Interviewer: A phenylalanine on one of the target's strands lies against the second helix of a 67-residue minibinder. The target is the uncharacterized HTH-type transcriptional regulator PYRAB00550 from Pyrococcus abyssi.

Target sequence: MAGIDEIDEIIVRELRKNSRITLTELGKKVGLTASAVKNRIEKLEKLGVIKGYSAVVDTSFFGEFLTAIIEVELVDPEAPDLAKVLQPILRMRNISDVYKKSGEFQLAIRGTFRDVDSLNSFLKDLRKVYLKNLARRMRVSIVLENFKEAGVILK

Starting binder: EPVRDMSPEEIKERFEKMFESLDKIKKRSKNPEIIEKKREAVRKLYEYILKNKNSDDALADVELDVN

Structure prediction before any mutation:
């Protein structure tokens, strides 16, 4: 089905449990050489089944003590080129998630900030530089505790 | 409702609940000194909001979603 077989499914399951598993160890689990597993992983990446890899990091160790969820009510949620408008935000290292979602607030952004000044600066730029007249209202929530992030259990 | 439309007492009550939550988190944390730094950042946010709620500041214009 779409070039994904039962072995591919096992590979994905194992990578979701531990993406640092070696090709050799994974090969033993599925009865393939490390080279064959590598080829399957590359196929899964090209097909978009595996979308990417990153580390989940506690950025408070680097001085980012405020985690905020910022929601925006868009004036016109169907306005074209939202992804293009968002590009500068998507490139910011302190912004970990950006979603267009259903509900009263159609844009949700999660980021980590050093302090109130950096949060305020981002909110100012979000309204005046990035979204401009697309933003009607904004809502901010402070994250007090993080239990699980990107599939990684933290507590 | 935007922060500018909230009373100082309402803002204080909401932040006090956050401080209480952070204090409990600190007691069970493996890194209580980091939790204390997070608490201090939230306290500075609270003070900033009270000082600037009647201005054209970006934070005064947002809704603050706290319990």
């Amino acid at each position: 089905m779409a070039g994904i077989d039962e072995i591919d499914e096992i590979i994905v399951r194992e990578l979701r449990k531990n993406s640092r598993i070696t090709l050799t160890e994974l090969g033993k689990k599925v009865g393939l050489t490390a080279s064959a597993v590598k080829n399957r992983i590359e196929k899964l990446e090209k097909l978009g089944v595996i979308k990417g890899y990153s580390a989940v990091v506690d950025t408070s160790f680097f001085g980012e003590f405020l985690t905020a969820i910022i929601e925006v009510e868009l004036v016109d949620p169907e306005a074209p080129d939202l992804a293009k408008v968002l590009q500068p935000i998507l490139r910011m290292r302190n912004i970990s998630d950006v979603y267009k979602k259903s509900g009263e607030f159609q844009l949700a952004i999660r980021g980590t900030f050093r302090d109130v000044d950096s949060l305020n600066s981002f909110l100012k730029d979000l309204r005046k530089v990035y979204l401009k007249n697309l933003a009607r209202r904004m809502r901010v929530s402070i994250v007090l505790e993080n239990f699980k992030e990107a599939g990684v259990i933290l507590k | 409702e935007p922060v500018r439309d909230m009373s100082p007492e309402e803002i204080k009550e909401r932040f006090e609940k956050m401080f209480e939550s952070l204090d409990k988190i600190k007691k069970r944390s493996k890194n209580p000194e980091i939790i204390e730094k997070k608490r201090e950042a939230v306290r500075k946010l609270y003070e900033y909001i009270l000082k600037n709620k009647n201005s054209d500041d970006a934070l005064a214009d947002v809704e603050l979603d706290v319990n």

How do they meet?

Designer: All structures and outcomes here are computed, not measured. The binder's first helix covers target L144, its second runs across target F65 and V116, and its tail passes target N120 and L123 before pairing with the target strand at M138 and V140.

Interviewer: Would ordering the binder mutations Y48W+D65E give me a better binder?

Designer: No, a worse one is predicted, so the starting design stays the reference. Binder W48 keeps target V116 but loses tyrosine's packing and hydrogen bond with target N120. Binder E65 retains the salt bridge to target R139. The bulkier ring or the longer acid may fit poorly, but their effects aren't separated.

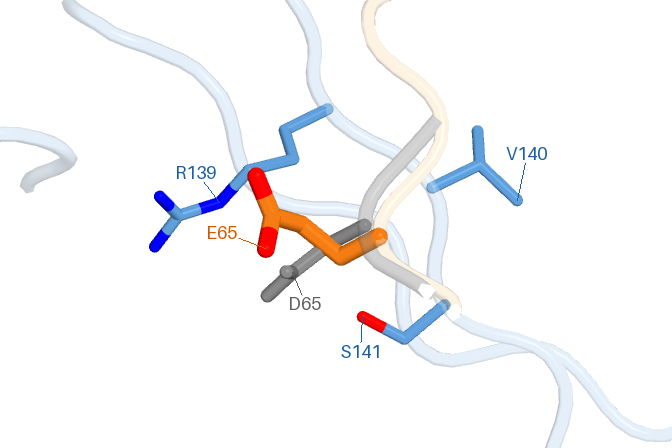
D65E beside target R139, V140 and S141, with the old side chain gray, the new one orange and target residues blue. These views use one predicted model apiece and draw its polar contacts as dashes; only those that persist from model to model count as bonds in the text.

Interviewer: Would K37L+D57K compromise the binder's hold?

Designer: Yes, a weaker hold is expected. Binder L37 rests on target F65 as lysine does, but K57 gives up aspartate's hydrogen bond to target N120, and binder I34 leaves target F61. Either loss could contribute.

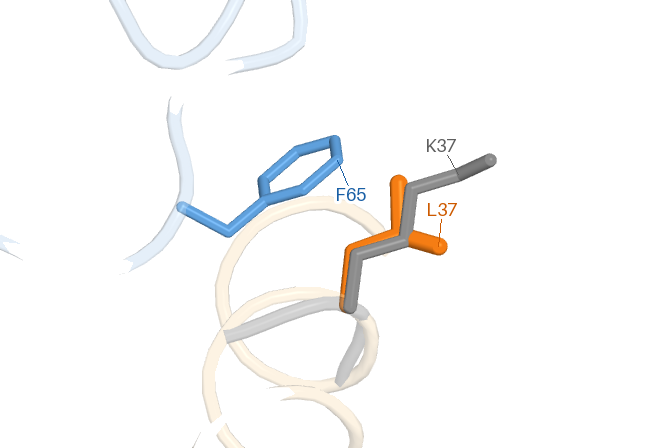
K37L next to target F65.

Interviewer: For N31W+D61S, which way does binding move?

Designer: Neither way, in the prediction. Binder W31 settles against target F61, which asparagine only grazes, while S61 loses the salt bridge to target R127. The changes may cancel, or both may matter little. Neither is kept.

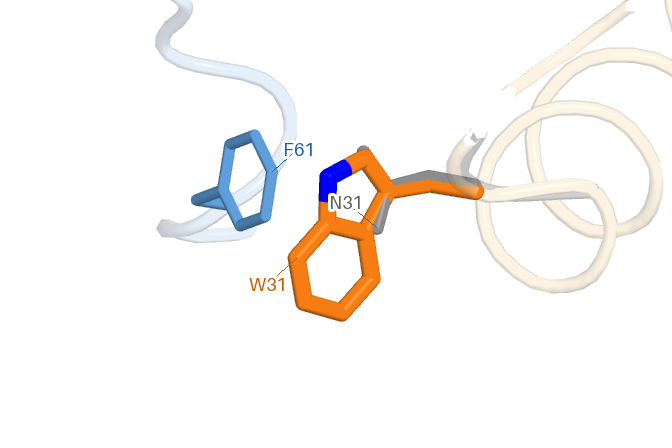
N31W next to target F61.

Interviewer: Would K38V+V62F hurt the binder's grip?

Designer: Yes, predicted binding weakens greatly. Binder V38 still meets target F65, though binder I34 loses target F61. Binder V62 sits against target M138 and V140, and phenylalanine reaches target L123 and R139 as well. More contact needn't mean a better fit: the ring may crowd a spot suited to valine, although K38V could share the blame.

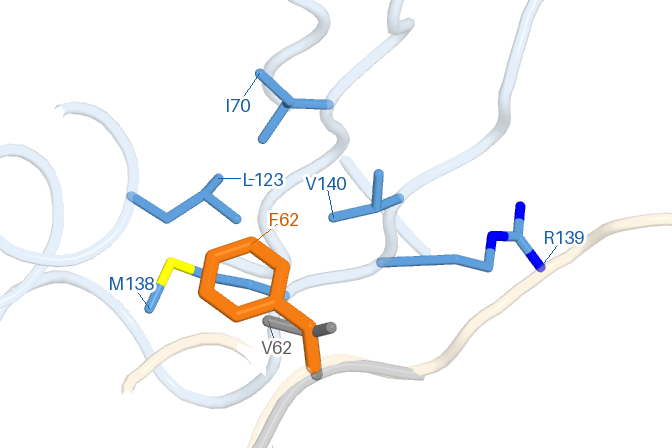
V62F among target I70, L123, M138, R139 and V140.

Interviewer: Would I get a better binder with S21T+A58I?

Designer: Yes, it is predicted to be better, and it becomes the reference. In the binder's first helix, T21 rests on target L144, which serine hardly reaches. In the tail, I58 keeps target L123 and K124 and adds R127 and M138, though binder L59 loses its backbone hydrogen bond to target N120. The added nonpolar surface from either mutation may help in this setting.

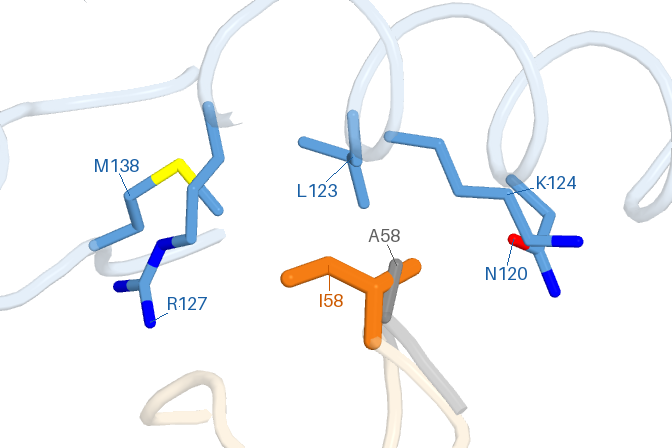
A58I among target N120, L123, K124, R127 and M138.

Interviewer: Is N31V+V42R+E63Q likely to loosen the hold?

Designer: Yes, the modelled hold is far weaker. Binder position 31 still only brushes target F61. Binder R42 hydrogen-bonds to the target backbone at F65 and V143, while Q63 keeps the strand pairing but loses the salt bridge to target R137. The tail gains contacts, yet binder L22 and I25 leave target L144, and binder A41 leaves target F65. Perhaps the long arginine pushes the helices out of place.

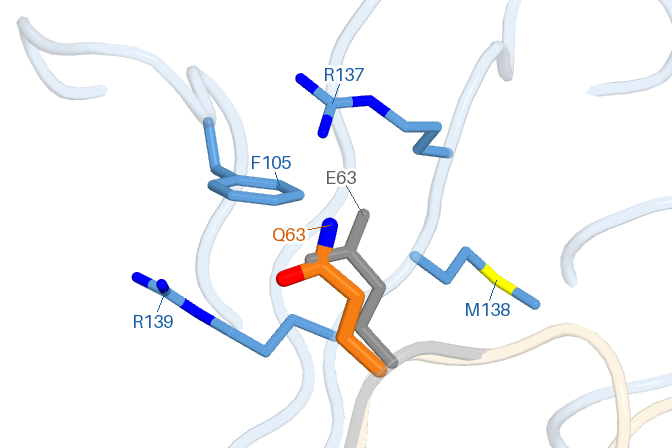
E63Q near target F105, R137, M138 and R139.

Interviewer: In which direction does R14Y+L59M take binding?

Designer: Upward, by the prediction, and both mutations join the reference. Binder Y14 just reaches target V140 and S141, where arginine makes no lasting contact. Binder M59 meets target N120 and L123 as leucine does, and binder D65 loses its backbone bond to target V140. These contacts don't readily explain the gain.

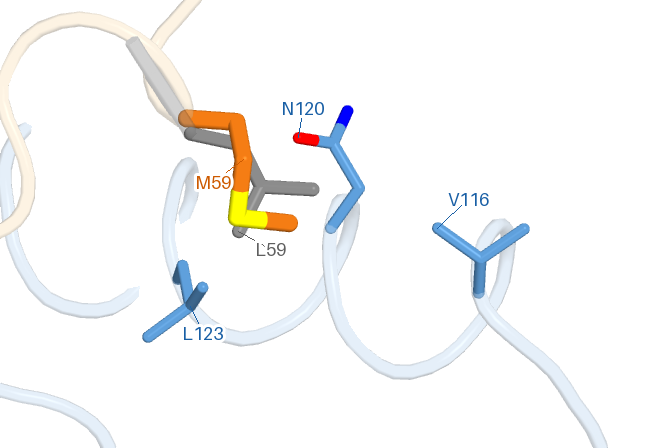
L59M beside target V116, N120 and L123.

Interviewer: Does Y48H+V66P hurt the grip?

Designer: No, binding is expected to hold steady, and the reference stays. Binder H48 keeps target V116 but lets go of N120, and neither valine nor proline at binder position 66 has a stable contact. Tyrosine's hydrogen bond seems dispensable here.

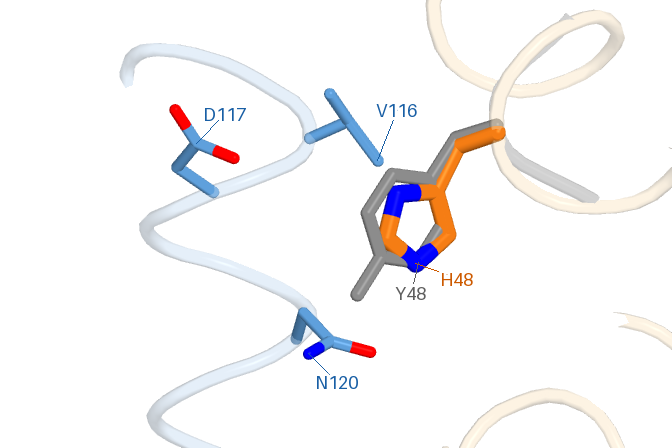
Y48H beside target V116, D117 and N120.

Interviewer: Would ordering A41M+D61A+E63W improve on the reference?

Designer: No, an equivalent binder is predicted, so it isn't adopted. Binder M41 adds target D115 to F65 and L66. Binder A61 and W63 forfeit the salt bridges to target R127 and R137, but tryptophan lies against target R137 and R139 and preserves the backbone pairing. New packing may offset the lost charge pairs.

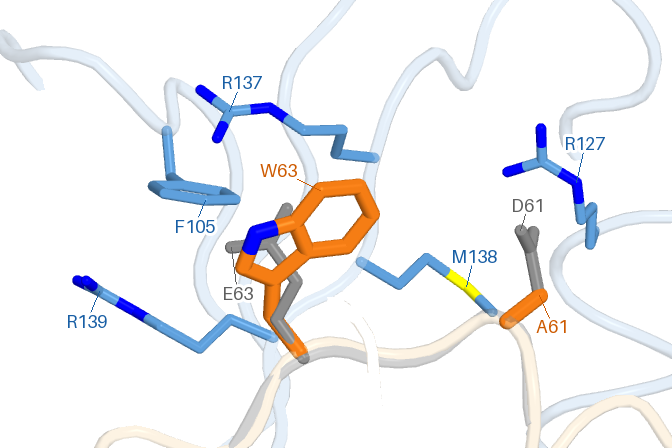
E63W and D61A near target F105, R127, R137, M138 and R139.

Interviewer: Would Y48H+N52A compromise the hold?

Designer: Unlikely; the computed hold is about the same, and the reference is unchanged. This time binder H48 both touches target V116 and hydrogen-bonds to target N120. Binder position 52 has no steady partner either way. Histidine again looks like an adequate substitute for tyrosine.

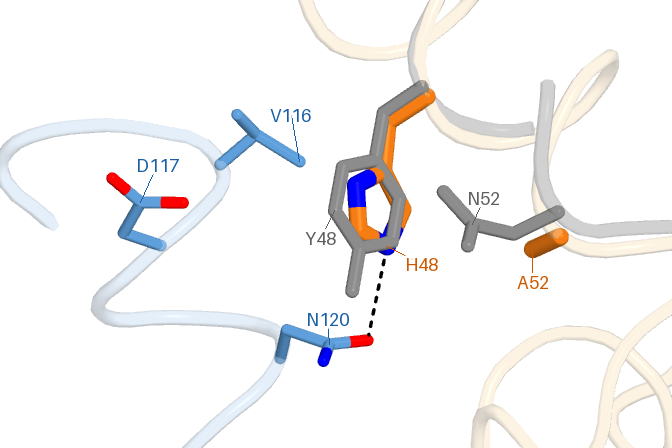
Y48H and N52A with target V116, D117 and N120.

Interviewer: Which way does binding go with Y48H+D65G+V66P?

Designer: Upward: predicted binding improves, making this the reference. Since Y48H+V66P alone is neutral, D65G makes the difference, at least in their company. Binder G65 restores the backbone bond to target V140 and removes an acid near target E71. Binder P66 now lies on target R139, and H48 keeps target V116. Glycine's flexibility may let the tail settle along the strand.

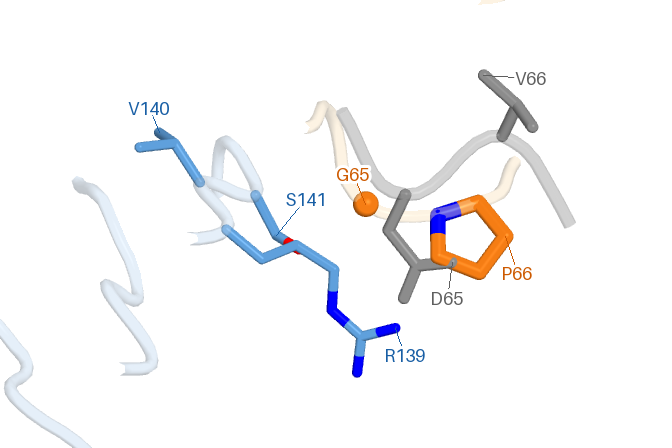
D65G and V66P along target R139, V140 and S141.

Interviewer: Would A41R+K44V weaken the grip?

Designer: No, modelled binding holds steady, and neither mutation is kept. Binder R41 retains target F65 and L66, reaches D115 and hydrogen-bonds to the backbone of target R114. Binder V44 meets target V116, which lysine only skims. These extra contacts from the second helix bring no evident benefit.

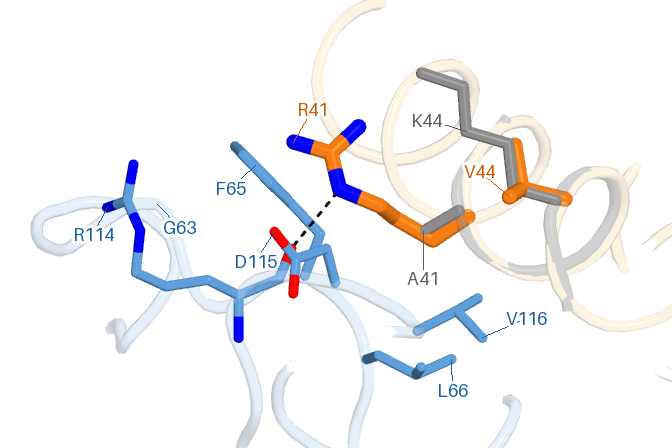
A41R and K44V near target F65, L66, R114, D115 and V116.

Interviewer: Would T21S+I58A give me a better binder?

Designer: No, an equivalent one is predicted, so T21 and I58 stay. Binder S21 largely withdraws from target L144, and A58 keeps only target L123 and K124. Meanwhile binder M59 gains target L119 and a backbone bond to target N120, which may compensate. The earlier benefit of this pair apparently depends on the surrounding sequence.

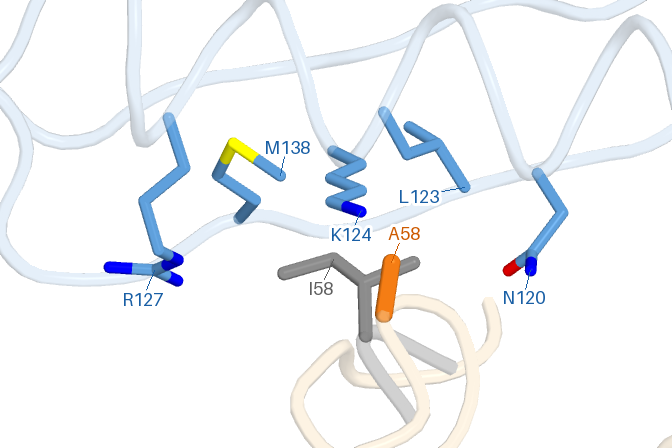
I58A among target N120, L123, K124, R127 and M138.

Interviewer: Is I25L+A41L likely to compromise the hold?

Designer: Unlikely; it is expected to stay about the same, and the reference stands. Binder L25 keeps target E145 but loses L144, while L41 adds target D115. Binder position 41 seems to accept several larger side chains, though no variant carrying one comes out ahead.

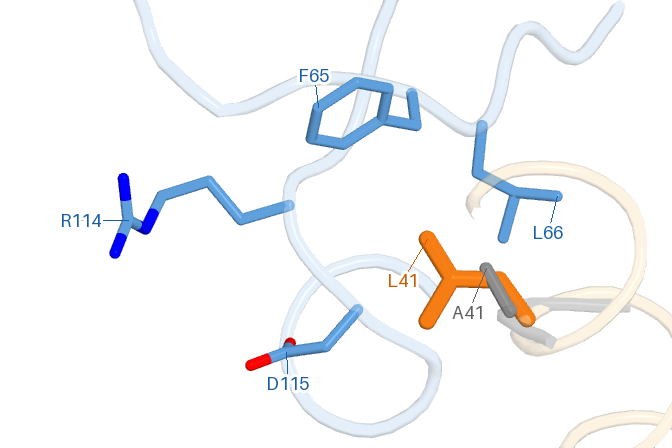
A41L beside target F65, L66, R114 and D115.

Interviewer: For I58K+P66V, what is the direction of any change?

Designer: Downward: predicted binding deteriorates sharply. Binder K58 abandons target N120, L123 and M138 and puts a positive charge beside target R127 and K128. Binder V66 loses proline's contact with target R139. Since alanine is tolerated at 58, repulsion seems likelier than lost packing alone, but P66V may contribute.

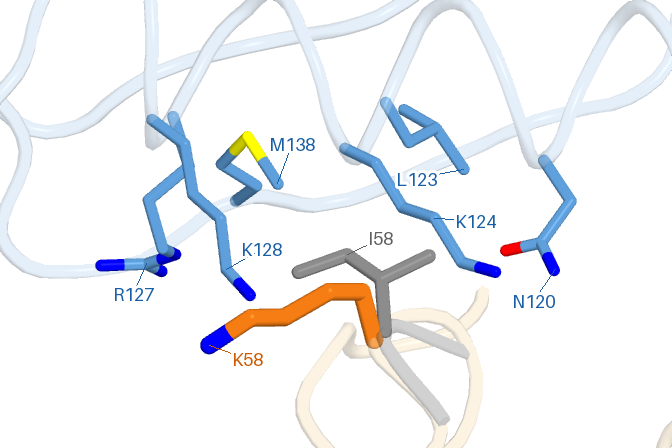
I58K among target L123, K124, R127, K128 and M138.

Interviewer: Would L22Y+K38S+V62Y hurt the grip?

Designer: Yes, it is predicted to weaken binding. Binder Y22 stays on target L144, and S38 stays on target F65, adding a hydrogen bond to its backbone. Binder Y62 spreads to target L123 and R139 and bonds to the L123 backbone. An aromatic ring at 62 again looks too large, although both such variants also replace binder K38.

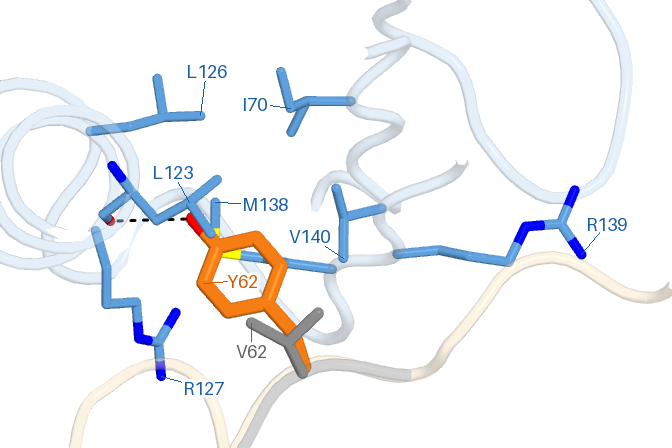
V62Y among target I70, L123, M138, R139 and V140.

Interviewer: Would ordering K38G+G65L get me a better binder?

Designer: No, a worse one, by the prediction. Binder G38 nearly loses target F65, and glycine may also destabilize the helix. Binder L65 touches target R139 and S141 but loses the backbone bond to V140, while binder P66 leaves target R139. Either mutation could be responsible.

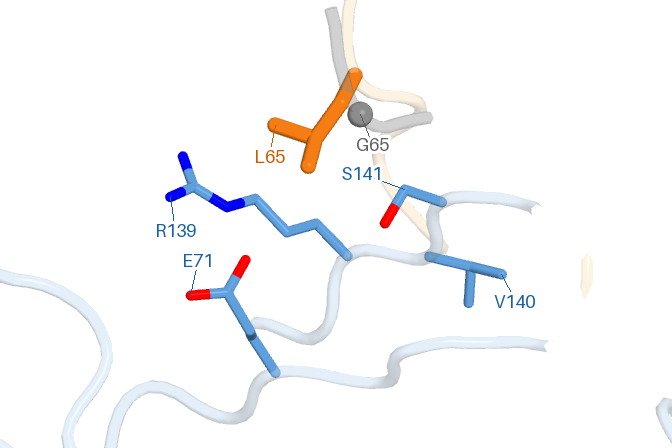
G65L near target E71, R139, V140 and S141.

Interviewer: Which design comes out best overall?

Designer: The one carrying R14Y+S21T+Y48H+A58I+L59M+D65G+V66P. It is predicted to bind far better than the start, with a confidently modelled interface.

Final binder: EPVRDMSPEEIKEYFEKMFETLDKIKKRSKNPEIIEKKREAVRKLYEHILKNKNSDDIMADVELGPN

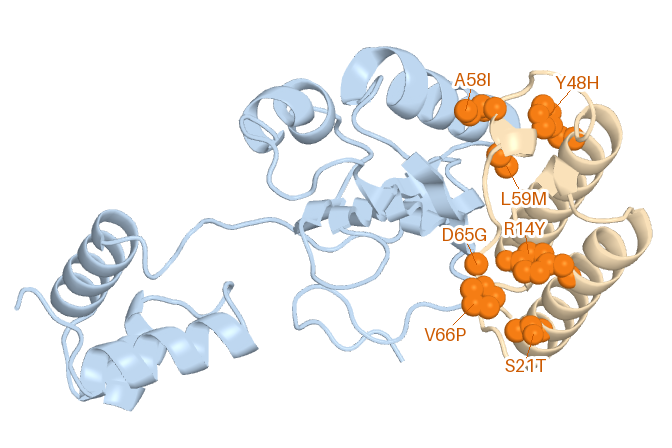
The final complex, with the target pale blue, the binder pale orange and side chains that differ from the start as orange spheres.

Interviewer: What does this target want from a binder?

Designer: The predictions favor nonpolar packing from the helices: binder M18, T21, L22 and I25 on target L144, the lysine stems of K37 and K38 with A41 on target F65, and L45 on target V116 and I142. Histidine or tyrosine suits binder position 48. The best design also keeps polar links from binder R28, D57 and E63 to target E145, N120 and R137, respectively, though none is tested alone.

In the binder's tail, they favor an uncharged, nonpolar residue at 58, compact valine at 62, and glycine with proline at 65 and 66, with the backbone paired to target M138 and V140. They lean against lysine at 57 or 58, aromatic rings at 62, arginine at 42, tryptophan at 48, a long side chain at 65 and replacing K38, though each of those warnings comes from mutations made in combination.